The target was cell division protein BolA, from unclassified Gammaproteobacteria.

Target sequence: MQSLGTGDECTRVAMLQSPVFKGGGMDLAKLEIEMKDQLNADQVELALDGNRLSVLAVASCFSDLNRVKRQQKVYAFLNAFIADGTLHAVSIKALSPEELS

Starting minibinder: PPSLAERVREAARVSAIRLREVARALGIAPDARLLDVSISDEGLLRARYAFPSDRLRANVYFDDEGWPLVSVFAADAEEDEGATQFVFPPLPQ

Predicted starting complex, target first:
């Protein structure tokens, strides 16, 4: 078993709060790739309109989570941008694969 | 363990603080008015609010750890689908 923080599929989210984002601003492509990898997601789509971000995330890890916990998982990727004022609002759809049908 | 009445009181306290922050972030009047507190279909404690000046409503959900999720949506919307959302860590006790 790995000892370096690669536990379950939903616990790898903290890396998006690194100084790299502080220096580089918001890179949607990098954020989308990181979210898809960390959530082991089937689908992640980001759309930015000024200071409002829309997120669609489809991942099996959401199946056992209530809406508050699903939102928390997605927000972990966004906290730094919200804190520095890059984002004023977000719209998050966090779905399990079963809920798409 | 907190009683339901204590949970409702705390939810209202946290909601009042967080909804002022939400209003500032959205550039709307900070005039949220509590409509009710109930248990949602998902089993979460939910506080419902009106923002009368801007014709918006907000739902504030709390899970068993007390982290608020705020959904803001048009007052004439049927549900909070597509709502603008904010997530906050719990406030100190």
């Amino acid at each position: 078993m790995q000892s370096l923080g690669t536990g379950d599929e939903c616990t790898r989210v903290a890396m998006l709060q690194s100084p790299v984002f502080k220096g580089g601003g918001m890179d949607l492509a990098k954020l989308e790739i990181e979210m898809k990898d960390q959530l082991n997601a089937d689908q992640v789509e980001l759309a930015l309109d000024g200071n409002r971000l829309s997120v669609l995330a489809v991942a099996s890890c959401f199946s056992d989570l209530n809406r508050v916990k699903r939102q928390q998982k997605v927000y972990a990727f966004l906290n730094a941008f919200i804190a520095d004022g890059t984002l004023h609002a977000v719209s998050i759809k966090a779905l399990s694969p079963e809920e798409l049908s | 363990p907190p009683s339901l009445a204590e949970r409702v009181r705390e939810a209202a306290r946290v909601s009042a603080i967080r909804l002022r922050e939400v209003a500032r972030a959205l550039g709307i009047a900070p005039d949220a008015r509590l409509l009710d507190v109930s248990i949602s279909d998902e089993g979460l404690l939910r506080a419902r609010y009106a923002f009368p000046s801007d014709r918006l409503r907000a739902n504030v959900y709390f899970d068993d750890e007390g982290w608020p999720l705020v959904s803001v949506f048009a007052a004439d919307a049927e549900e909070d689908e597509g709502a603008t959302q904010f997530v906050f860590p719990p406030l100190p006790q």

All structures and binding outcomes here are predictions from modelling, not measurements.

## Round 1

The binder had two changes, D to L at position 63 and Q to I at position 85. D63 had packed on target V68 and K69 and formed a salt bridge with K69. Q85 had paired backbones with target V90, touched I92 and hydrogen-bonded to its backbone.

Predicted affinity decreased relative to the starting design, which remained the baseline. The variant could not be placed confidently. Neither new side chain can hydrogen-bond, so losing either polar interaction could have mattered.

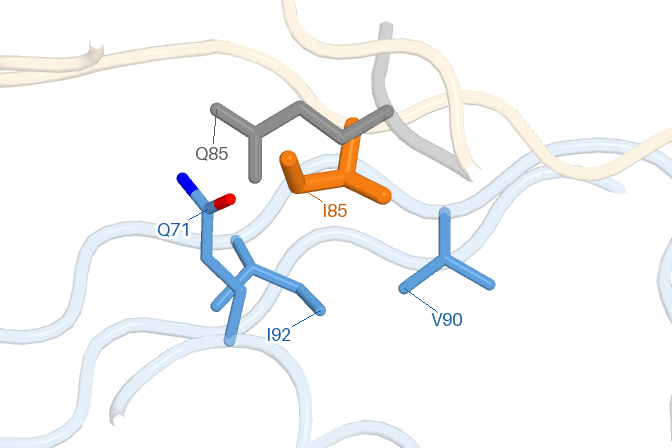
Q to I at position 85 with target Q71, V90 and I92, showing the old side chain in gray, the new in orange and the target in blue. These views use one predicted model apiece and draw its polar contacts as dashes; the text counts only contacts that most of the models share.

## Round 2

Next came E to N at position 42, F to H at position 62 and F to I at position 86. E42 had leaned on target R67 and formed a salt bridge with it, F62 had grazed V68, and F86 had rested on A89.

The model suggested binding would be compromised, so the baseline stayed. No reliable pose emerged. Losing a negative charge beside target R67 was one plausible cause, though either phenylalanine could also have mattered.

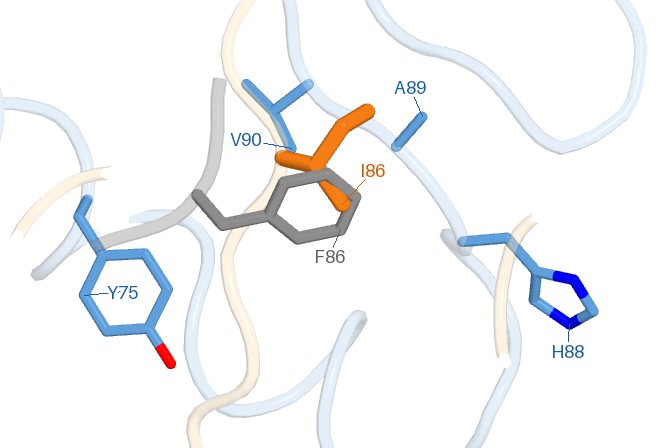
F to I at position 86, with target Y75, H88, A89 and V90.

## Round 3

This round combined Y to D at position 61, L to I at position 69 and T to S at position 84. Y61 had packed against and hydrogen-bonded to target R67. L69 had contacted target R67, V68 and Q71, and T84 had touched A89.

The set was predicted to be affinity-reducing and was dropped. Its placement was uncertain. Removing a ring and reshaping the leucine may have loosened packing against the target helix, but no change was isolated.

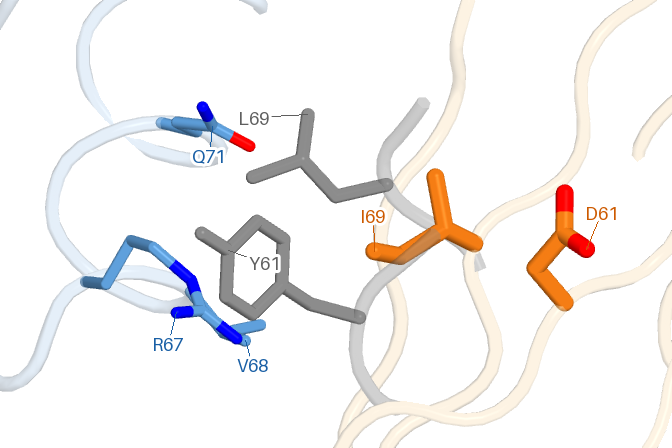
L to I at position 69 and Y to D at position 61, with target R67, V68 and Q71.

## Round 4

The changes were L to Q at position 44 and D to S at position 63. L44 had lain against target N66 and R67, while D63 had contacted V68 and paired its charge with K69.

Against the target, this made for a worse predicted binder, and the baseline held. The model found no dependable pose. As in round 1, the acid facing target K69 was gone, though losing the hydrophobic leucine was an equally possible cause.

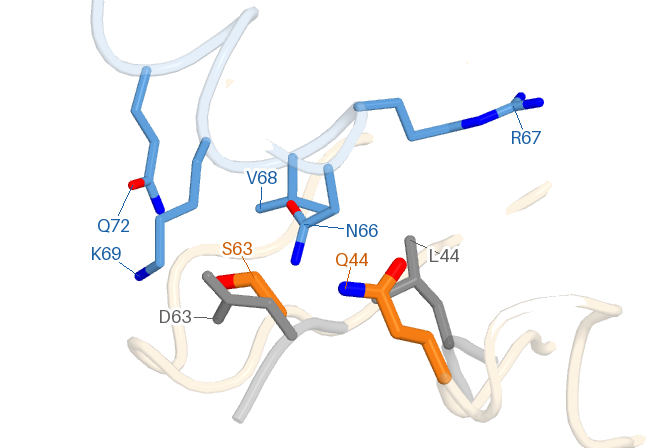
L to Q at position 44 and D to S at position 63, laid onto the earlier pose, with target N66, R67, V68, K69 and Q72.

## Round 5

Here the changes were R to L at position 57 and Q to S at position 85. R57 had no steady target contact. Q85 had interacted with target V90 and I92.

The binder was predicted to grip the target far better and became the baseline. S85 kept the backbone pairing with target V90 and hydrogen-bonded to Q71, giving up the I92 contacts. Binder E42 shifted its packing from target R67 to N66, and binder D80 gained a backbone hydrogen bond with target K93. A short polar side chain may have helped the strands settle together, although L57, still off the interface, could have contributed through the fold.

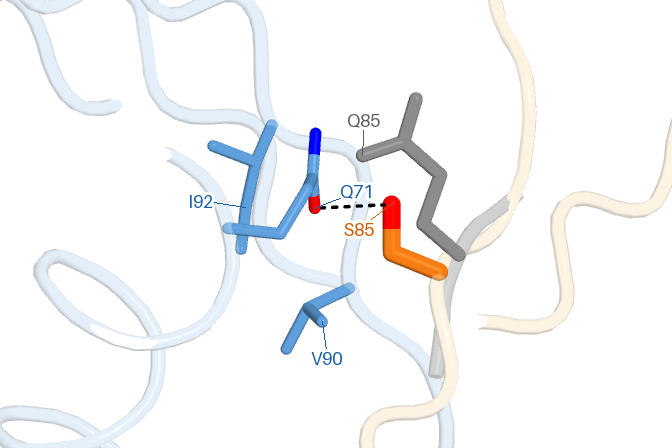
Q to S at position 85, with target Q71, V90 and I92.

## Round 6

The only change was A to G at position 83, a binder loop residue that had made a backbone hydrogen bond with target S91.

The prediction was a large impairment, and alanine stayed. The complex could not be modelled confidently. Glycine can make the same backbone bond, so its extra flexibility probably unsettled the loop leading into the pairing strand.

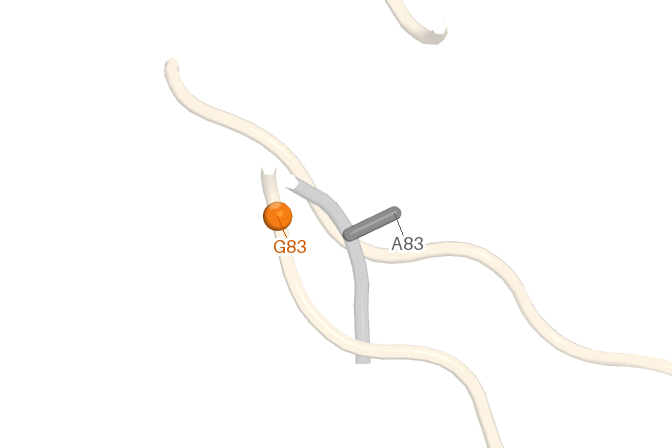
A to G at position 83, with no target residue close enough to draw.

## Round 7

The binder's first strand received S to D at position 40. The serine had made no lasting target contact.

Computed affinity increased, and this became the baseline. D40 formed a salt bridge with target R67. Since the change came alone, the gain belonged to it, most likely because the arginine could accommodate another acidic partner alongside binder E42.

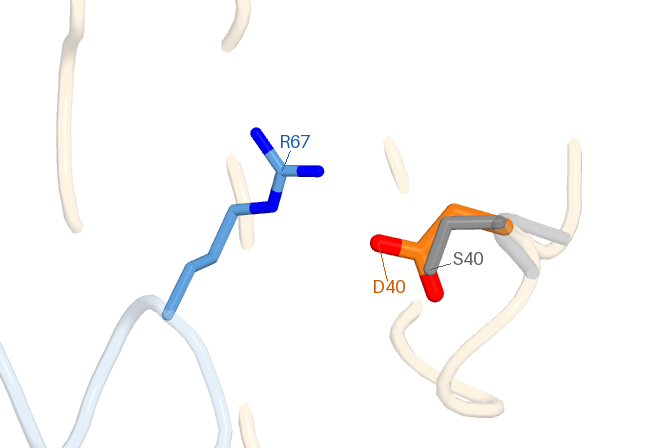
S to D at position 40, with target R67.

## Round 8

This round paired L to M at position 44 with V to I at position 87. L44 had packed on target N66 and R67, and V87 on Q71, Q72 and Y75.

Binding was expected to be badly compromised, so neither was kept. No convincing pose was found. Both changes preserved hydrophobic character, suggesting that at least one site was sensitive to shape.

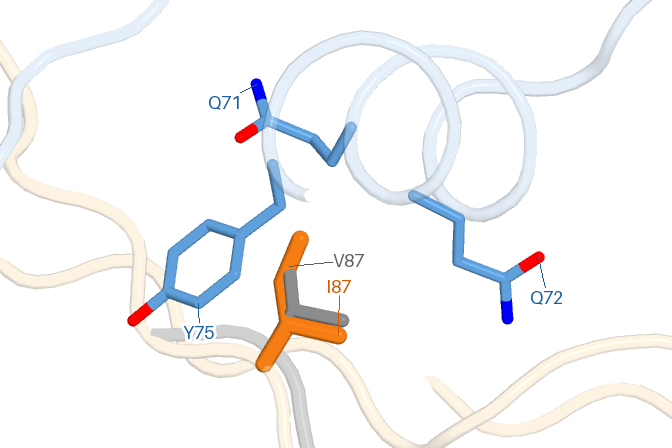
V to I at position 87, laid onto the earlier pose, with target Q71, Q72 and Y75.

## Round 9

The changes were A to T at position 25 and Y to F at position 61. A25, in the binder's helix, had no steady target contact. Y61 had packed on target R67 and hydrogen-bonded to it.

The pair came out as affinity-reducing in the model, leaving the baseline in place. F61 still packed on target R67 but lacked the hydrogen bond, and T25 just brushed target H88. The missing hydroxyl may have been responsible, though the threonine could not be excluded.

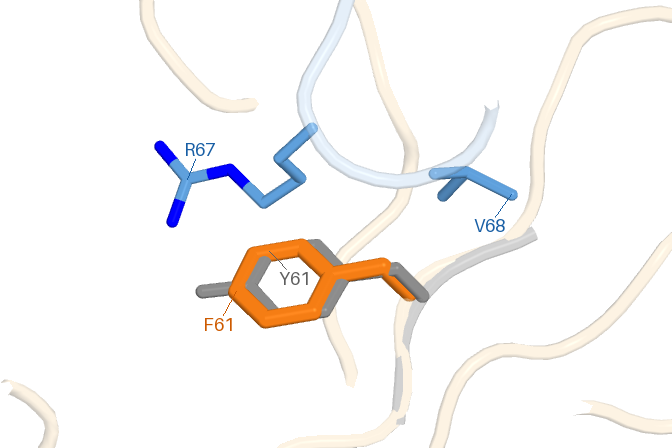
Y to F at position 61, with target R67 and V68.

## Round 10

Next were A to E at position 12, in the binder's helix, and S to R at position 71, in its fourth strand. Neither old residue had consistently touched the target.

This made for a better predicted binder and a new baseline. R71 packed on target Q71 and hydrogen-bonded to the I92 backbone, while E12 stayed off the interface. Binder D41 gained a salt bridge with target R67, and Y61 traded its R67 hydrogen bond for packing on V68. Binder W67 and L69 lost contact with target Q72 and R67, respectively. The longer side chain's reach may have helped, but it was not separated from E12.

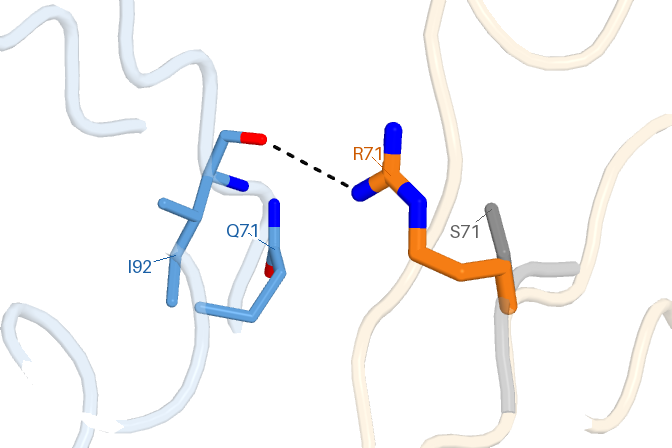
S to R at position 71, with target Q71 and I92.

## Round 11

This round brought S to A at position 15, A to P at position 29 and P to A at position 68. These sat in the binder's helix, a loop and a strand, respectively, without steady target contacts.

The modelled grip improved, and all three entered the baseline. None made a lasting contact itself. Binder W67 regained target Q72 and L69 regained R67, while Y61 left V68. The effect was probably indirect: alanine suits helices, proline can stiffen loops, and removing proline can regularize a strand.

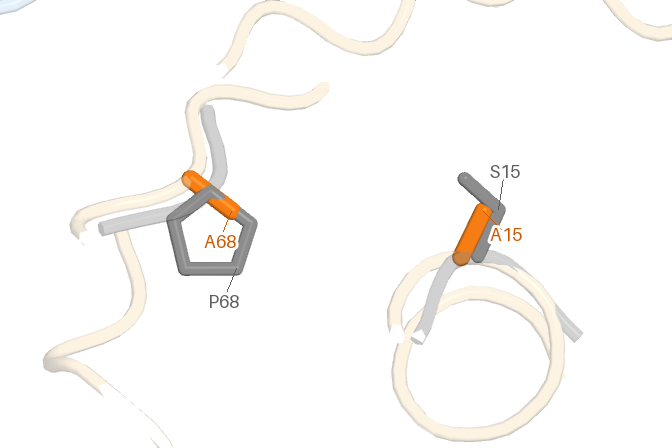
S to A at position 15 and P to A at position 68, with no target residue close enough to draw.

## Round 12

The single change was L to Q at position 69. This binder leucine had nestled against target R67, V68 and Q71.

The model pointed to a severe impairment, so leucine was retained. The variant had no trustworthy pose. An amide probably could not replace leucine's fit against target V68 and the nonpolar portions of its neighbours.

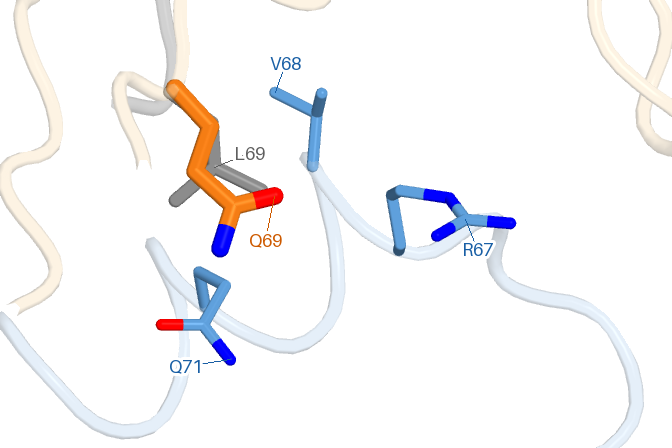
L to Q at position 69, with target R67, V68 and Q71.

## Round 13

The changes were E to A at position 42, Y to W at position 61 and V to E at position 87. E42 had touched target N66 and bound R67 through both its charge and its backbone. Y61 had rested on R67, and V87 on Q71, Q72 and Y75.

Predicted affinity fell sharply, and the baseline stood. The binder could not be positioned reliably. A lost salt bridge, a bulkier ring and a charge at a packing site were all plausible causes.

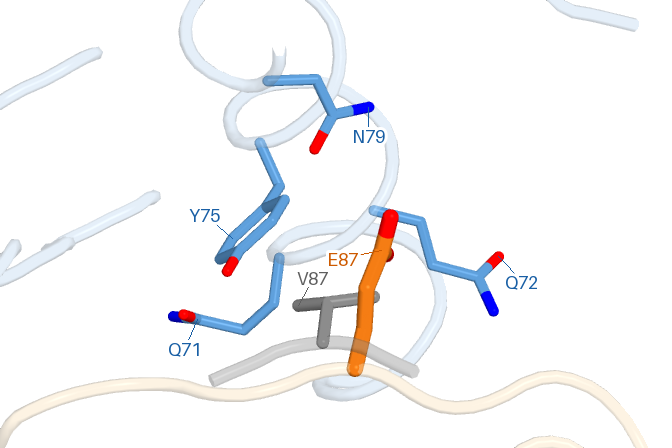
V to E at position 87, with target Q71, Q72, Y75 and N79.

## Round 14

This round combined D to S at position 40 with D to Q at position 63. D40 had formed a salt bridge with target R67. D63 had formed one with K69 and packed on V68.

The model indicated that binding would suffer greatly, so both aspartates stayed. The pose was again uncertain. Undoing round 7 probably explained part of the loss, and removing the charge facing target K69 may have added to it.

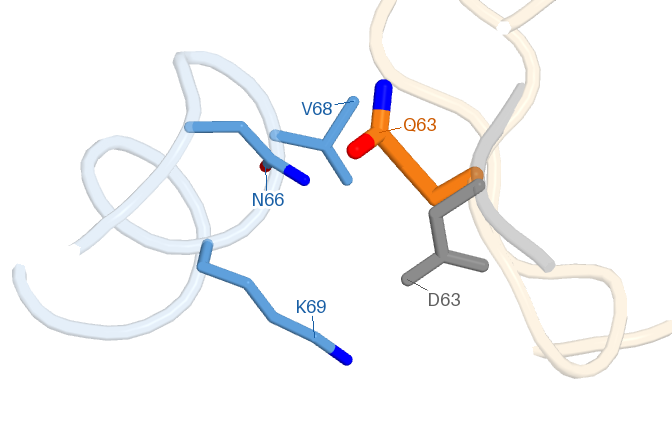
D to Q at position 63, laid onto the earlier pose, with target N66, V68 and K69.

## Round 15

The changes were V to I at position 37, in a binder strand, and D to S at position 54, in a loop. Neither old residue had a steady target contact.

The pair was predicted to be affinity-neutral and was not kept. The new residues also stayed off the interface, which likely explained the tolerance.

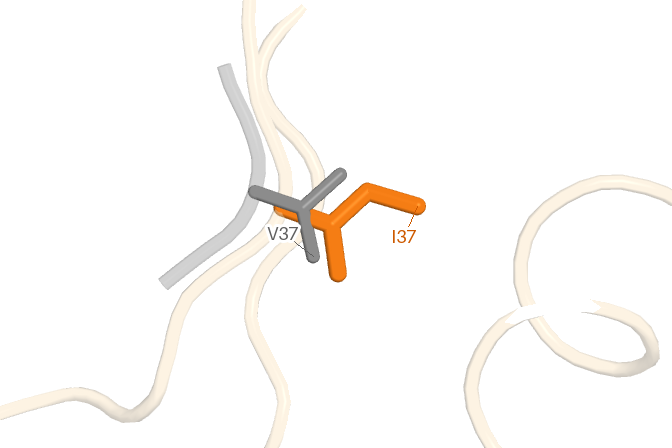
V to I at position 37, with no target residue close enough to draw.

## Round 16

Next came R to M at position 71 and E to Q at position 79. Binder R71 had hydrogen-bonded to the target's I92 backbone, while E79 had no regular contact.

The result was an essentially unchanged predicted binder, and the baseline remained. M71 only grazed target Q71, and Q79 made no steady contact. The arginine's hydrogen bond thus seemed dispensable, weakening it as an explanation for round 10.

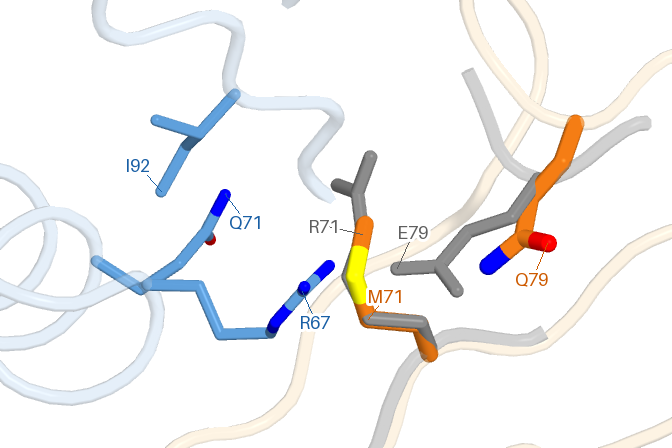
R to M at position 71 and E to Q at position 79, with target R67, Q71 and I92.

## Round 17

The changes were T to W at position 84 and S to D at position 85. T84 had touched target A89. S85 had hydrogen-bonded to target Q71 and paired backbones with V90.

The predicted grip was about the same, so the baseline stayed. W84 spread over target R52, A89, V90 and S91. D85 kept serine's bonds, packed on Q71 and I92, and hydrogen-bonded to the I92 backbone, which binder R71 released. The contacts did not explain why this broader footprint brought no gain.

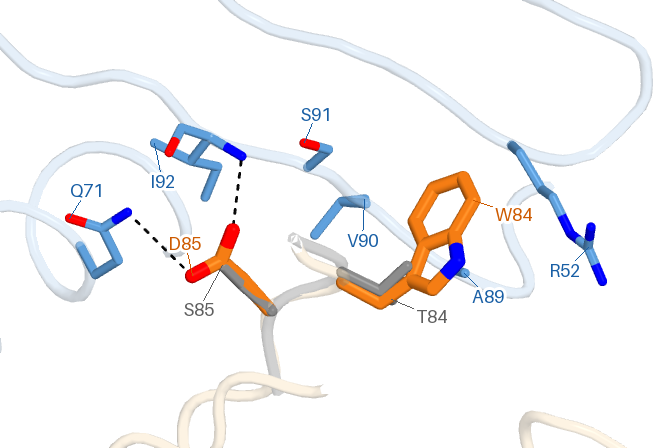
S to D at position 85 and T to W at position 84, with target R52, Q71, A89, V90, S91 and I92.

## What the predictions favored

The best design came from round 11 and carried the changes from rounds 5, 7, 10 and 11. It had a confidently modelled interface and far better predicted binding than the start.

Final sequence: PPSLAERVREAERVAAIRLREVARALGIPPDARLLDVSIDDEGLLRARYAFPSDRLLANVYFDDEGWALVRVFAADAEEDEGATSFVFPPLPQ

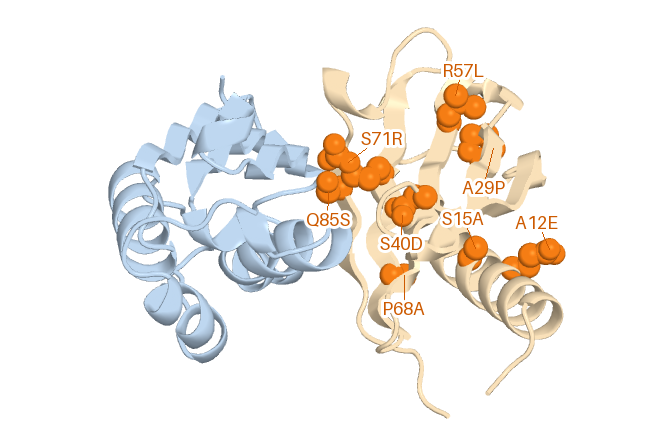
The final complex, with the target pale blue, the binder pale orange and side chains differing from the start as orange spheres.

The predictions favored acids facing the target's basic helix: binder D40, D41 and E42 at target R67, and binder D63 and E65 at target K69. Position 40 gave the cleanest evidence, since the others were changed only in combination or not at all.

Beside those charges, the model preferred close-fitting hydrophobic side chains, most clearly binder L69 against target R67, V68 and Q71. Binder L44 and Y61 at target R67, and binder V87 at target Q71, Q72 and Y75, also looked worth keeping, though they were never changed alone.

Along target A89 to I92, the predictions favored backbone pairing, with alanine at binder position 83 and a small polar residue at 85 reaching target Q71. Positions 71 and 84 appeared more forgiving. The things to avoid were glycine at 83, a polar residue at 69, removal of the acids facing the target helix and, more tentatively, reshaping the packing residues even with similar side chains.